Mutations in a nanobody designed against a DUF3887 domain-containing protein

The site on this DUF3887 domain-containing protein from Cytophagales posed a problem of mixed chemistry. Its largely helical surface placed nonpolar side chains among acidic and basic ones, so a binder had to cover the former without stranding the latter away from water. All structures and binding outcomes described here were computed, and none was measured.

Target sequence: MKTILFSGILWLLAATCFGQSSDMELTNKLKEKIALACKLTDKDQIQRMQELHQTLFKKIDKTLEGPASYELVFQKPDSTLSKDLFEFIQFERLCCPWLRFQLTFSPGDGPVLLRMGDSVETKEMVYLVMELDKLPNKH

Starting nanobody sequence: QVQLVESGGGLVQAGDSLRLSCAASGRTSFGIVSGWFRQAPGKERERVASIFAVSGSTDYADSVKGRFTISRDNAKRTLYLQMNTLKPEDTAVYYCAAFDARRGTYWGQGTQVTVSS

This is the structural model for those sequences.
């Protein structure tokens, strides 16, 4: 089973896809720009982010696409979800300072929602760097 | 490609200016990053300038810094290249290109720029 990368910093660390050199030049310049903005360079923090990615990915029930954002749905939140989400957001903001995050806690044991993005441009960036094409069903 | 269309090329004298336009037709956009490339006779295609959607920041090849300016008008769905102080070495076919996470990189058909000495 291929590990799905779910983070701006993890996307920067992933192997690049090779194509024609001209086709790659725009994506290489994009990666360079994101890397220059990213302040998450500590190896222990990166390892913790990888652990959070694995934990949080398993808990996502679906992804909702809006006009300017994506929203992750955690249908049955467990006792560690809120702490893990806050820690994930703290790390991700070091690498993606251009990204708006919004958490919504439903009453009781209801769903937790994580919204990412606030424009067409940041929404497209979220899709790319969070590898949302590799997540199950978006509704 | 039919979805990106360059215009504004032509024959000019050294020292002249030209503005290239790239129109995104239909549902086509300029993606997360877009730019201008050029290919001179007998040479490989090279990147001239790029612009990032999120920040609006730009990046230029060393050979055109200070002379060329890339800009993007989202309302008109148009990408521009302002080329000042043109040199014979700038003679090439100029292509616009864009990258979108879902489609990958997509290209226009090109417009000829010829700078006579």

Residues were numbered sequentially along each chain, not by an antibody scheme. Each mutant was built on, and compared with, the best design up to that point, called the parent sequence.

The first mutant, S29Y/I32P, changed the nanobody's CDR1 loop, where Ser29 had no stable target contact and Ile32 lay against target Leu30, Glu124, Met125 and Leu128. Predicted affinity was higher, and the mutant became the parent sequence. Pro32 exchanged Leu128 for Glu121, while Tyr29 found no stable partner. Elsewhere, the backbone of binder Ala101 gained a hydrogen bond to target Glu124, and binder Phe99 lost some packing. Proline may have stiffened the loop in a useful shape, although the two mutations were not tested separately.

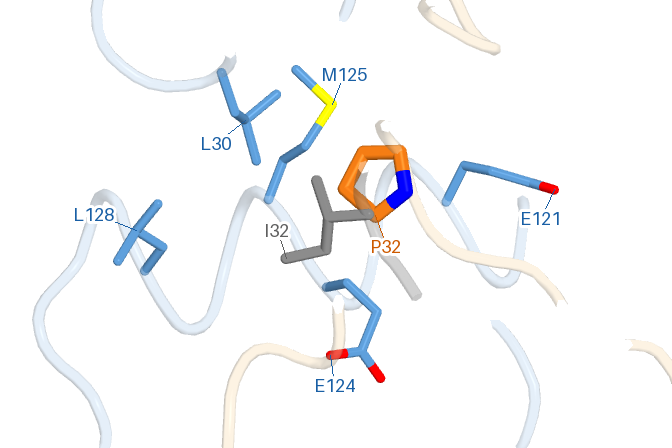
I32P with target Leu30, Glu121, Glu124, Met125 and Leu128, showing the old side chain in gray, the new one in orange and target residues in blue. Dashes in these pictures mark polar contacts in a single prediction; only those that persist from model to model count as bonds in the text.

F30Y/G31K altered the intervening CDR1 positions. Phe30 had no consistent partner, and Gly31 only grazed target Glu121. The pair was predicted to be very harmful, and no reliable complex was obtained. The sparse original contacts did not explain this, though the loop may have needed the backbone freedom of glycine.

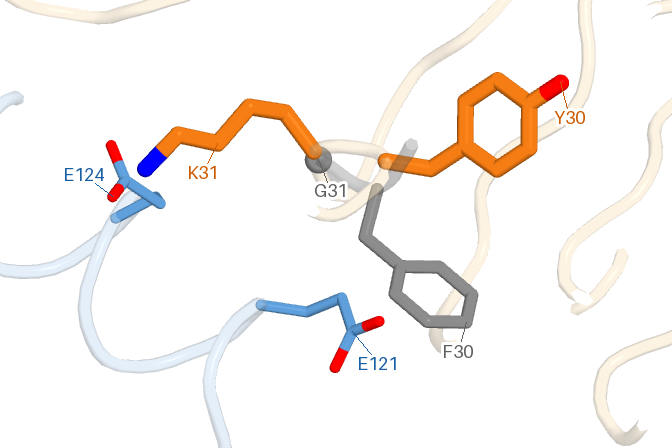
F30Y/G31K overlaid on the parent pose, with target Glu121 and Glu124.

D100Q replaced a CDR3 aspartate that sat close to target Glu124, another negative charge. The mutation was predicted to be helpful and was carried forward. Gln100 itself hardly touched Glu124, but binder Tyr29 now packed against that glutamate and hydrogen-bonded to it, and binder Phe99 regained target Leu128. Relief of charge repulsion was the likely benefit.

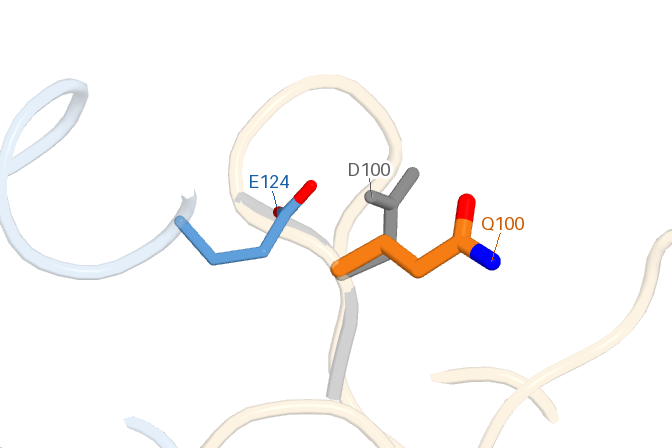
D100Q with target Glu124.

F99Y added a hydroxyl to the CDR3 ring that rested on target Thr27, Leu30 and Leu128. Predicted affinity was essentially unchanged, so Phe99 was retained. Tyr99 kept Thr27 and Leu30 but lost Leu128, suggesting that either aromatic ring could provide the packing that mattered here.

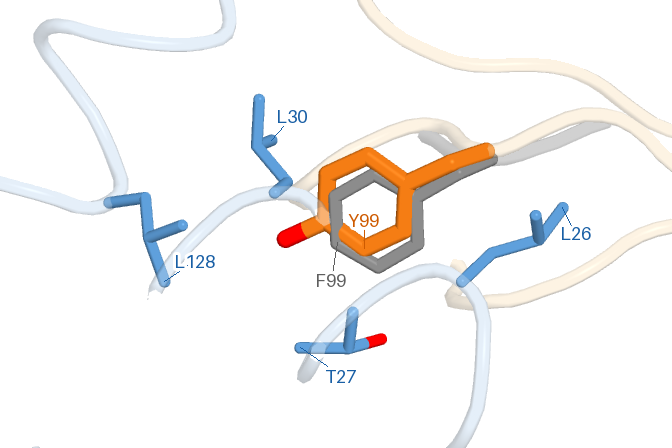
F99Y with target Leu26, Thr27, Leu30 and Leu128.

In CDR2, F52Y/D59T changed a phenylalanine lying against target Leu30 and Lys33 and an aspartate that formed a salt bridge with target Lys29. Predicted affinity was much lower, and the mutant could not be placed on the target with confidence. Threonine could not reproduce the salt bridge, and the tyrosine hydroxyl may have fitted poorly, but either mutation could have been responsible.

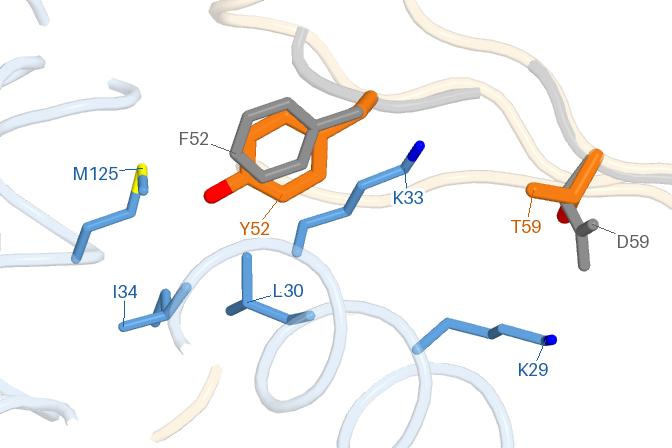
F52Y/D59T overlaid on the parent pose, with target Lys29, Leu30, Lys33, Ile34 and Met125.

S50D/Q100K introduced a charge in each of CDR2 and CDR3. Ser50 had only brushed target Leu26 and Lys29, and Gln100 had little contact with target Glu124. The combination was predicted to be harmless but offered no gain, and it was not kept. Asp50 packed against Lys29, Lys100 remained marginal to Glu124, and binder Arg47 gained a salt bridge with target Glu25. Neither new charge formed a salt bridge itself. Position 100 appeared to benefit from losing its negative charge without needing a positive one.

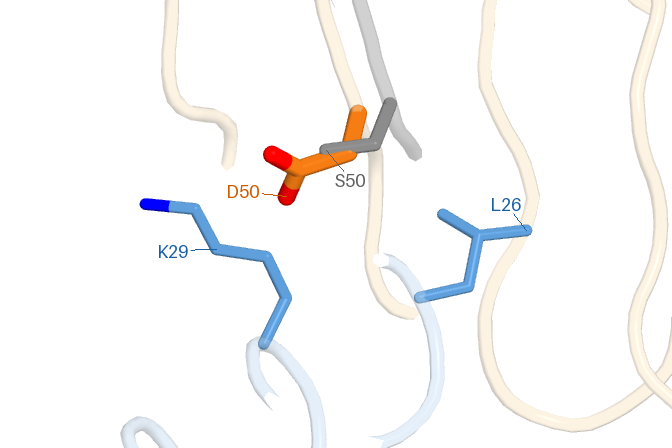
S50D with target Leu26 and Lys29.

G35I/A53E enlarged two small residues, CDR1 Gly35 at the edge of target Leu26 and CDR2 Ala53 against target Glu121. The result was a much lower predicted affinity, with no dependable model of the complex. Glu53 would have faced a like charge, and Ile35 may have lacked room, but their effects could not be separated.

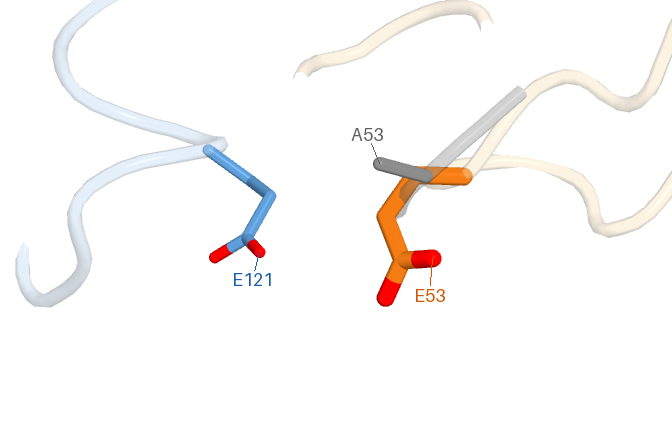
A53E with target Glu121.

A101D changed a CDR3 alanine that nestled against target Glu124, Tyr127 and Leu128 and hydrogen-bonded to Glu124 through its backbone. This mutation was predicted to be severely harmful and yielded no credible binding arrangement. A carboxylate there would probably have been partly buried by nonpolar neighbors while also being repelled by Glu124.

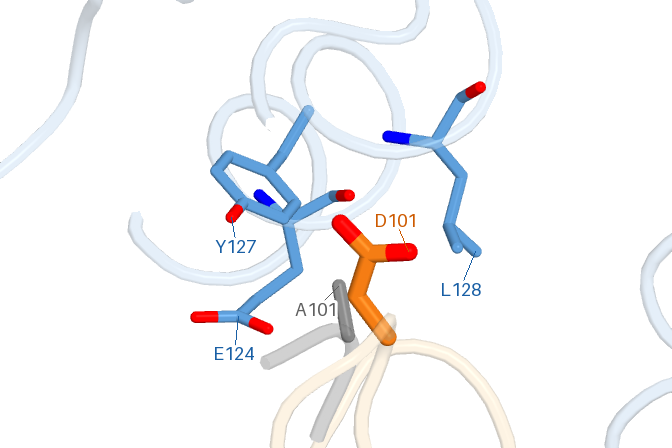
A101D overlaid on the parent pose, with target Glu124, Tyr127 and Leu128.

Further along CDR3, T105D replaced a threonine that hydrogen-bonded to the backbone of target Asp23. Predicted affinity fell sharply, and the position of the nanobody became uncertain. Aspartate lacks the hydroxyl with which threonine can donate a hydrogen bond, and its charge would likely have been unwelcome beside Asp23.

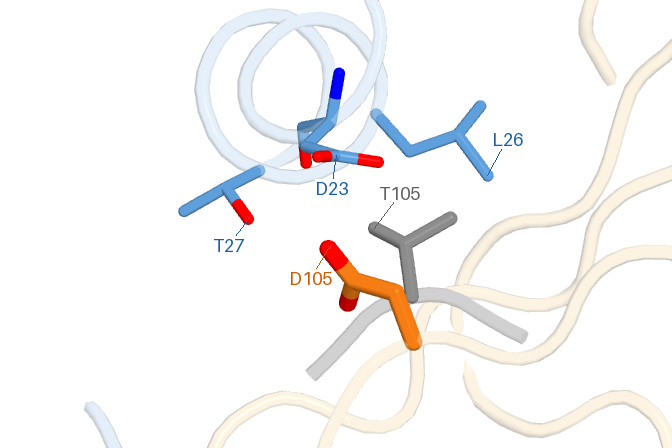
T105D overlaid on the parent pose, with target Asp23, Leu26 and Thr27.

V54E/F99A involved CDR2 Val54, loosely touching target Trp98, Glu121, Thr122 and Met125, and CDR3 Phe99, packed against target Thr27, Leu30 and Leu128. Predicted affinity was far lower, and no trustworthy complex emerged. Alanine removed the ring that tyrosine had preserved, while Glu54 would have brought an acid near Glu121 and nonpolar side chains. Both were plausible causes, and neither was isolated.

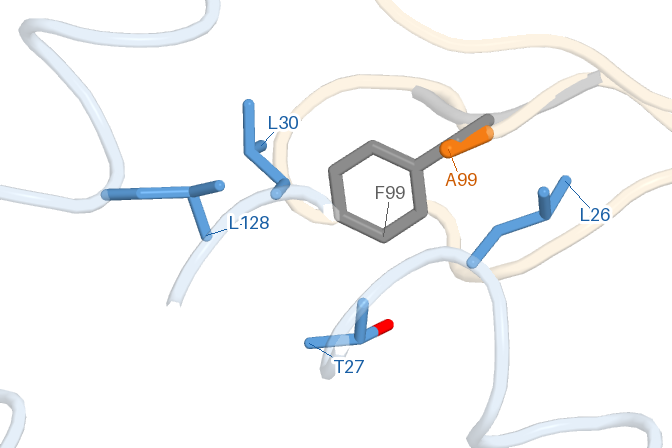
F99A overlaid on the parent pose, with target Leu26, Thr27, Leu30 and Leu128.

Y29S/S34A restored the original residue at CDR1 position 29 and removed a nearby hydroxyl. Tyr29 had packed on target Val120 and Glu124 and hydrogen-bonded to the latter, whereas Ser34 only skimmed target Leu26. The pair was predicted to be neutral, and the parent sequence stood. Ser29 hydrogen-bonded to target Glu121 instead, and Ala34 remained peripheral. Tyrosine therefore seemed dispensable in this background, which hinted that Pro32 had contributed more to the earlier gain.

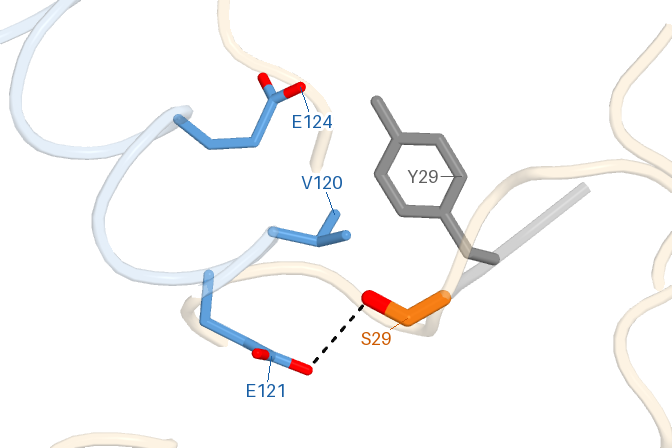
Y29S with target Val120, Glu121 and Glu124.

R102G removed a CDR3 side chain that formed a salt bridge with target Glu65 and lay against target Tyr127. Predicted affinity was lower. Gly102 kept only a faint contact with Tyr127, and binder Phe99 lost its packing on target Leu30. Arginine probably supplied both a complementary charge and a long surface for the tyrosine ring, and glycine may also have loosened the loop.

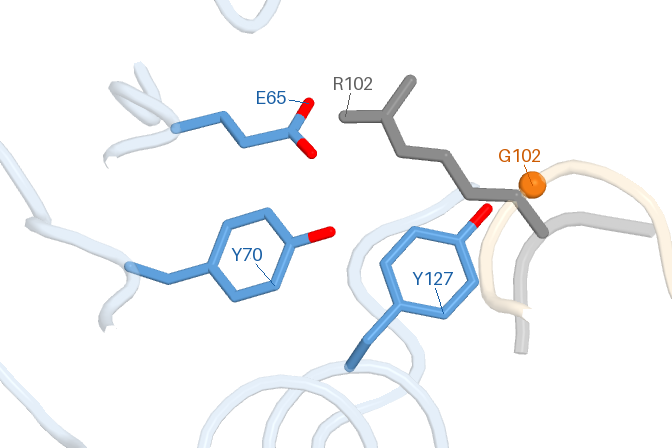
R102G with target Glu65, Tyr70 and Tyr127.

S55F placed an aromatic ring at a CDR2 position where serine had made no lasting target contact. Predicted affinity was higher, and this mutant became the parent sequence. Phe55 packed against target Lys33, Ile34, Ala37, Trp98 and Met125. Binder Arg47 also gained a salt bridge with target Glu25, while binder Ser57 lost a hydrogen bond to target Lys33. Because that salt bridge had appeared in S50D/Q100K without a net benefit, the likelier explanation was that the ring covered a largely nonpolar patch beyond the reach of serine.

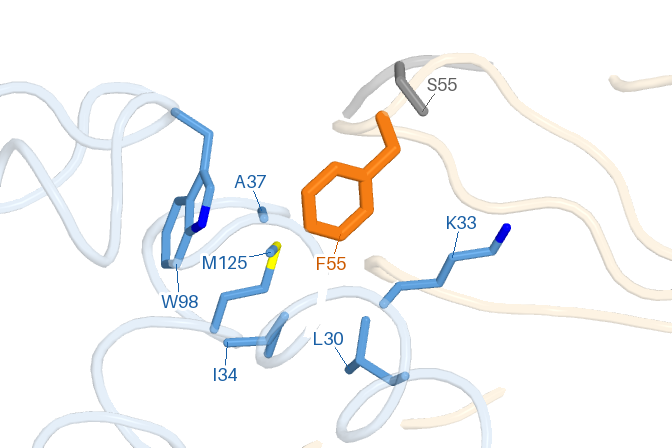
S55F with target Leu30, Lys33, Ile34, Ala37, Trp98 and Met125.

T105Y returned to the CDR3 threonine that packed on target Asp23 and hydrogen-bonded to its backbone. The mutation was predicted to be harmful, though less so than T105D had been. Tyr105 hydrogen-bonded to the backbone of target Asp23, Met24 and Thr27 and also packed on Leu26. However, binder Phe37, Arg45 and Phe99 lost contact with target Glu25, Ser22 and Leu30, respectively. The bulky ring may have gained its local contacts by unsettling the wider interface. Both substitutions were consistent with a preference for a small, neutral side chain.

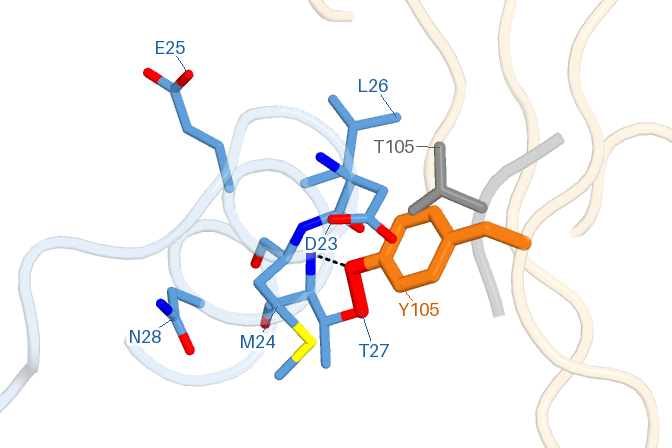
T105Y with target Asp23, Met24, Glu25, Leu26, Thr27 and Asn28.

F52D exchanged the CDR2 ring lying across target Lys29, Leu30 and Lys33 for a carboxylate. Predicted affinity was much lower. Asp52 touched only Leu30 and paired with neither lysine, and among other shifts, binder Pro32 lost target Leu30 and Glu121. The lysines apparently served this position through their hydrocarbon stems, so an opposite charge was no substitute for nonpolar packing. Together with F52Y/D59T, this suggested a demanding site, although tyrosine was never tested alone.

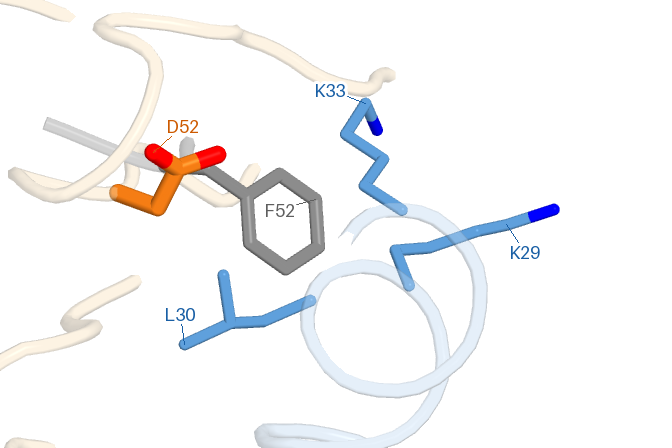
F52D with target Lys29, Leu30 and Lys33.

The best design overall was S29Y/I32P/S55F/D100Q. Its interface was modelled with confidence, and its predicted affinity was much higher than that of the starting nanobody.

Final nanobody sequence: QVQLVESGGGLVQAGDSLRLSCAASGRTYFGPVSGWFRQAPGKERERVASIFAVFGSTDYADSVKGRFTISRDNAKRTLYLQMNTLKPEDTAVYYCAAFQARRGTYWGQGTQVTVSS

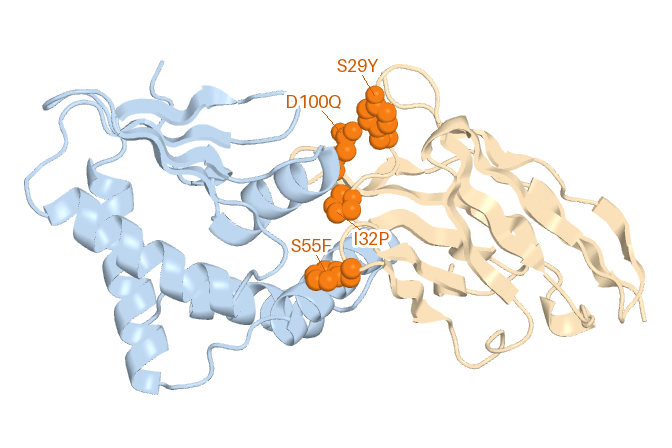
The final complex, with the target in pale blue, the binder in pale orange and the side chains that differ from the start as orange spheres.

The predictions favored nonpolar coverage of the target surface around Leu26, Leu30, Ile34, Trp98 and Met125. On the binder, this meant phenylalanine at positions 52 and 55 and an aromatic ring at 99, supported by Pro32, Val33, Val54 and framework Phe37. Small, uncharged residues suited positions 101 and 105, which hydrogen-bonded to target Glu124 and Asp23. Among the binder's charges, Arg102 opposite target Glu65 had the most direct support, while Asp59, Arg47 and Arg72 paired with target Lys29, Glu25 and Glu121 in the final model. Positions 29, 34 and 50 appeared more tolerant.

Above all, the predictions favored keeping acidic side chains away from binder positions 52, 100, 101 and 105, where they met nonpolar surface or the target's own acids, and possibly from 53 and 54. They also disfavored bulk at 105, where additional local contacts came with a loss of packing elsewhere.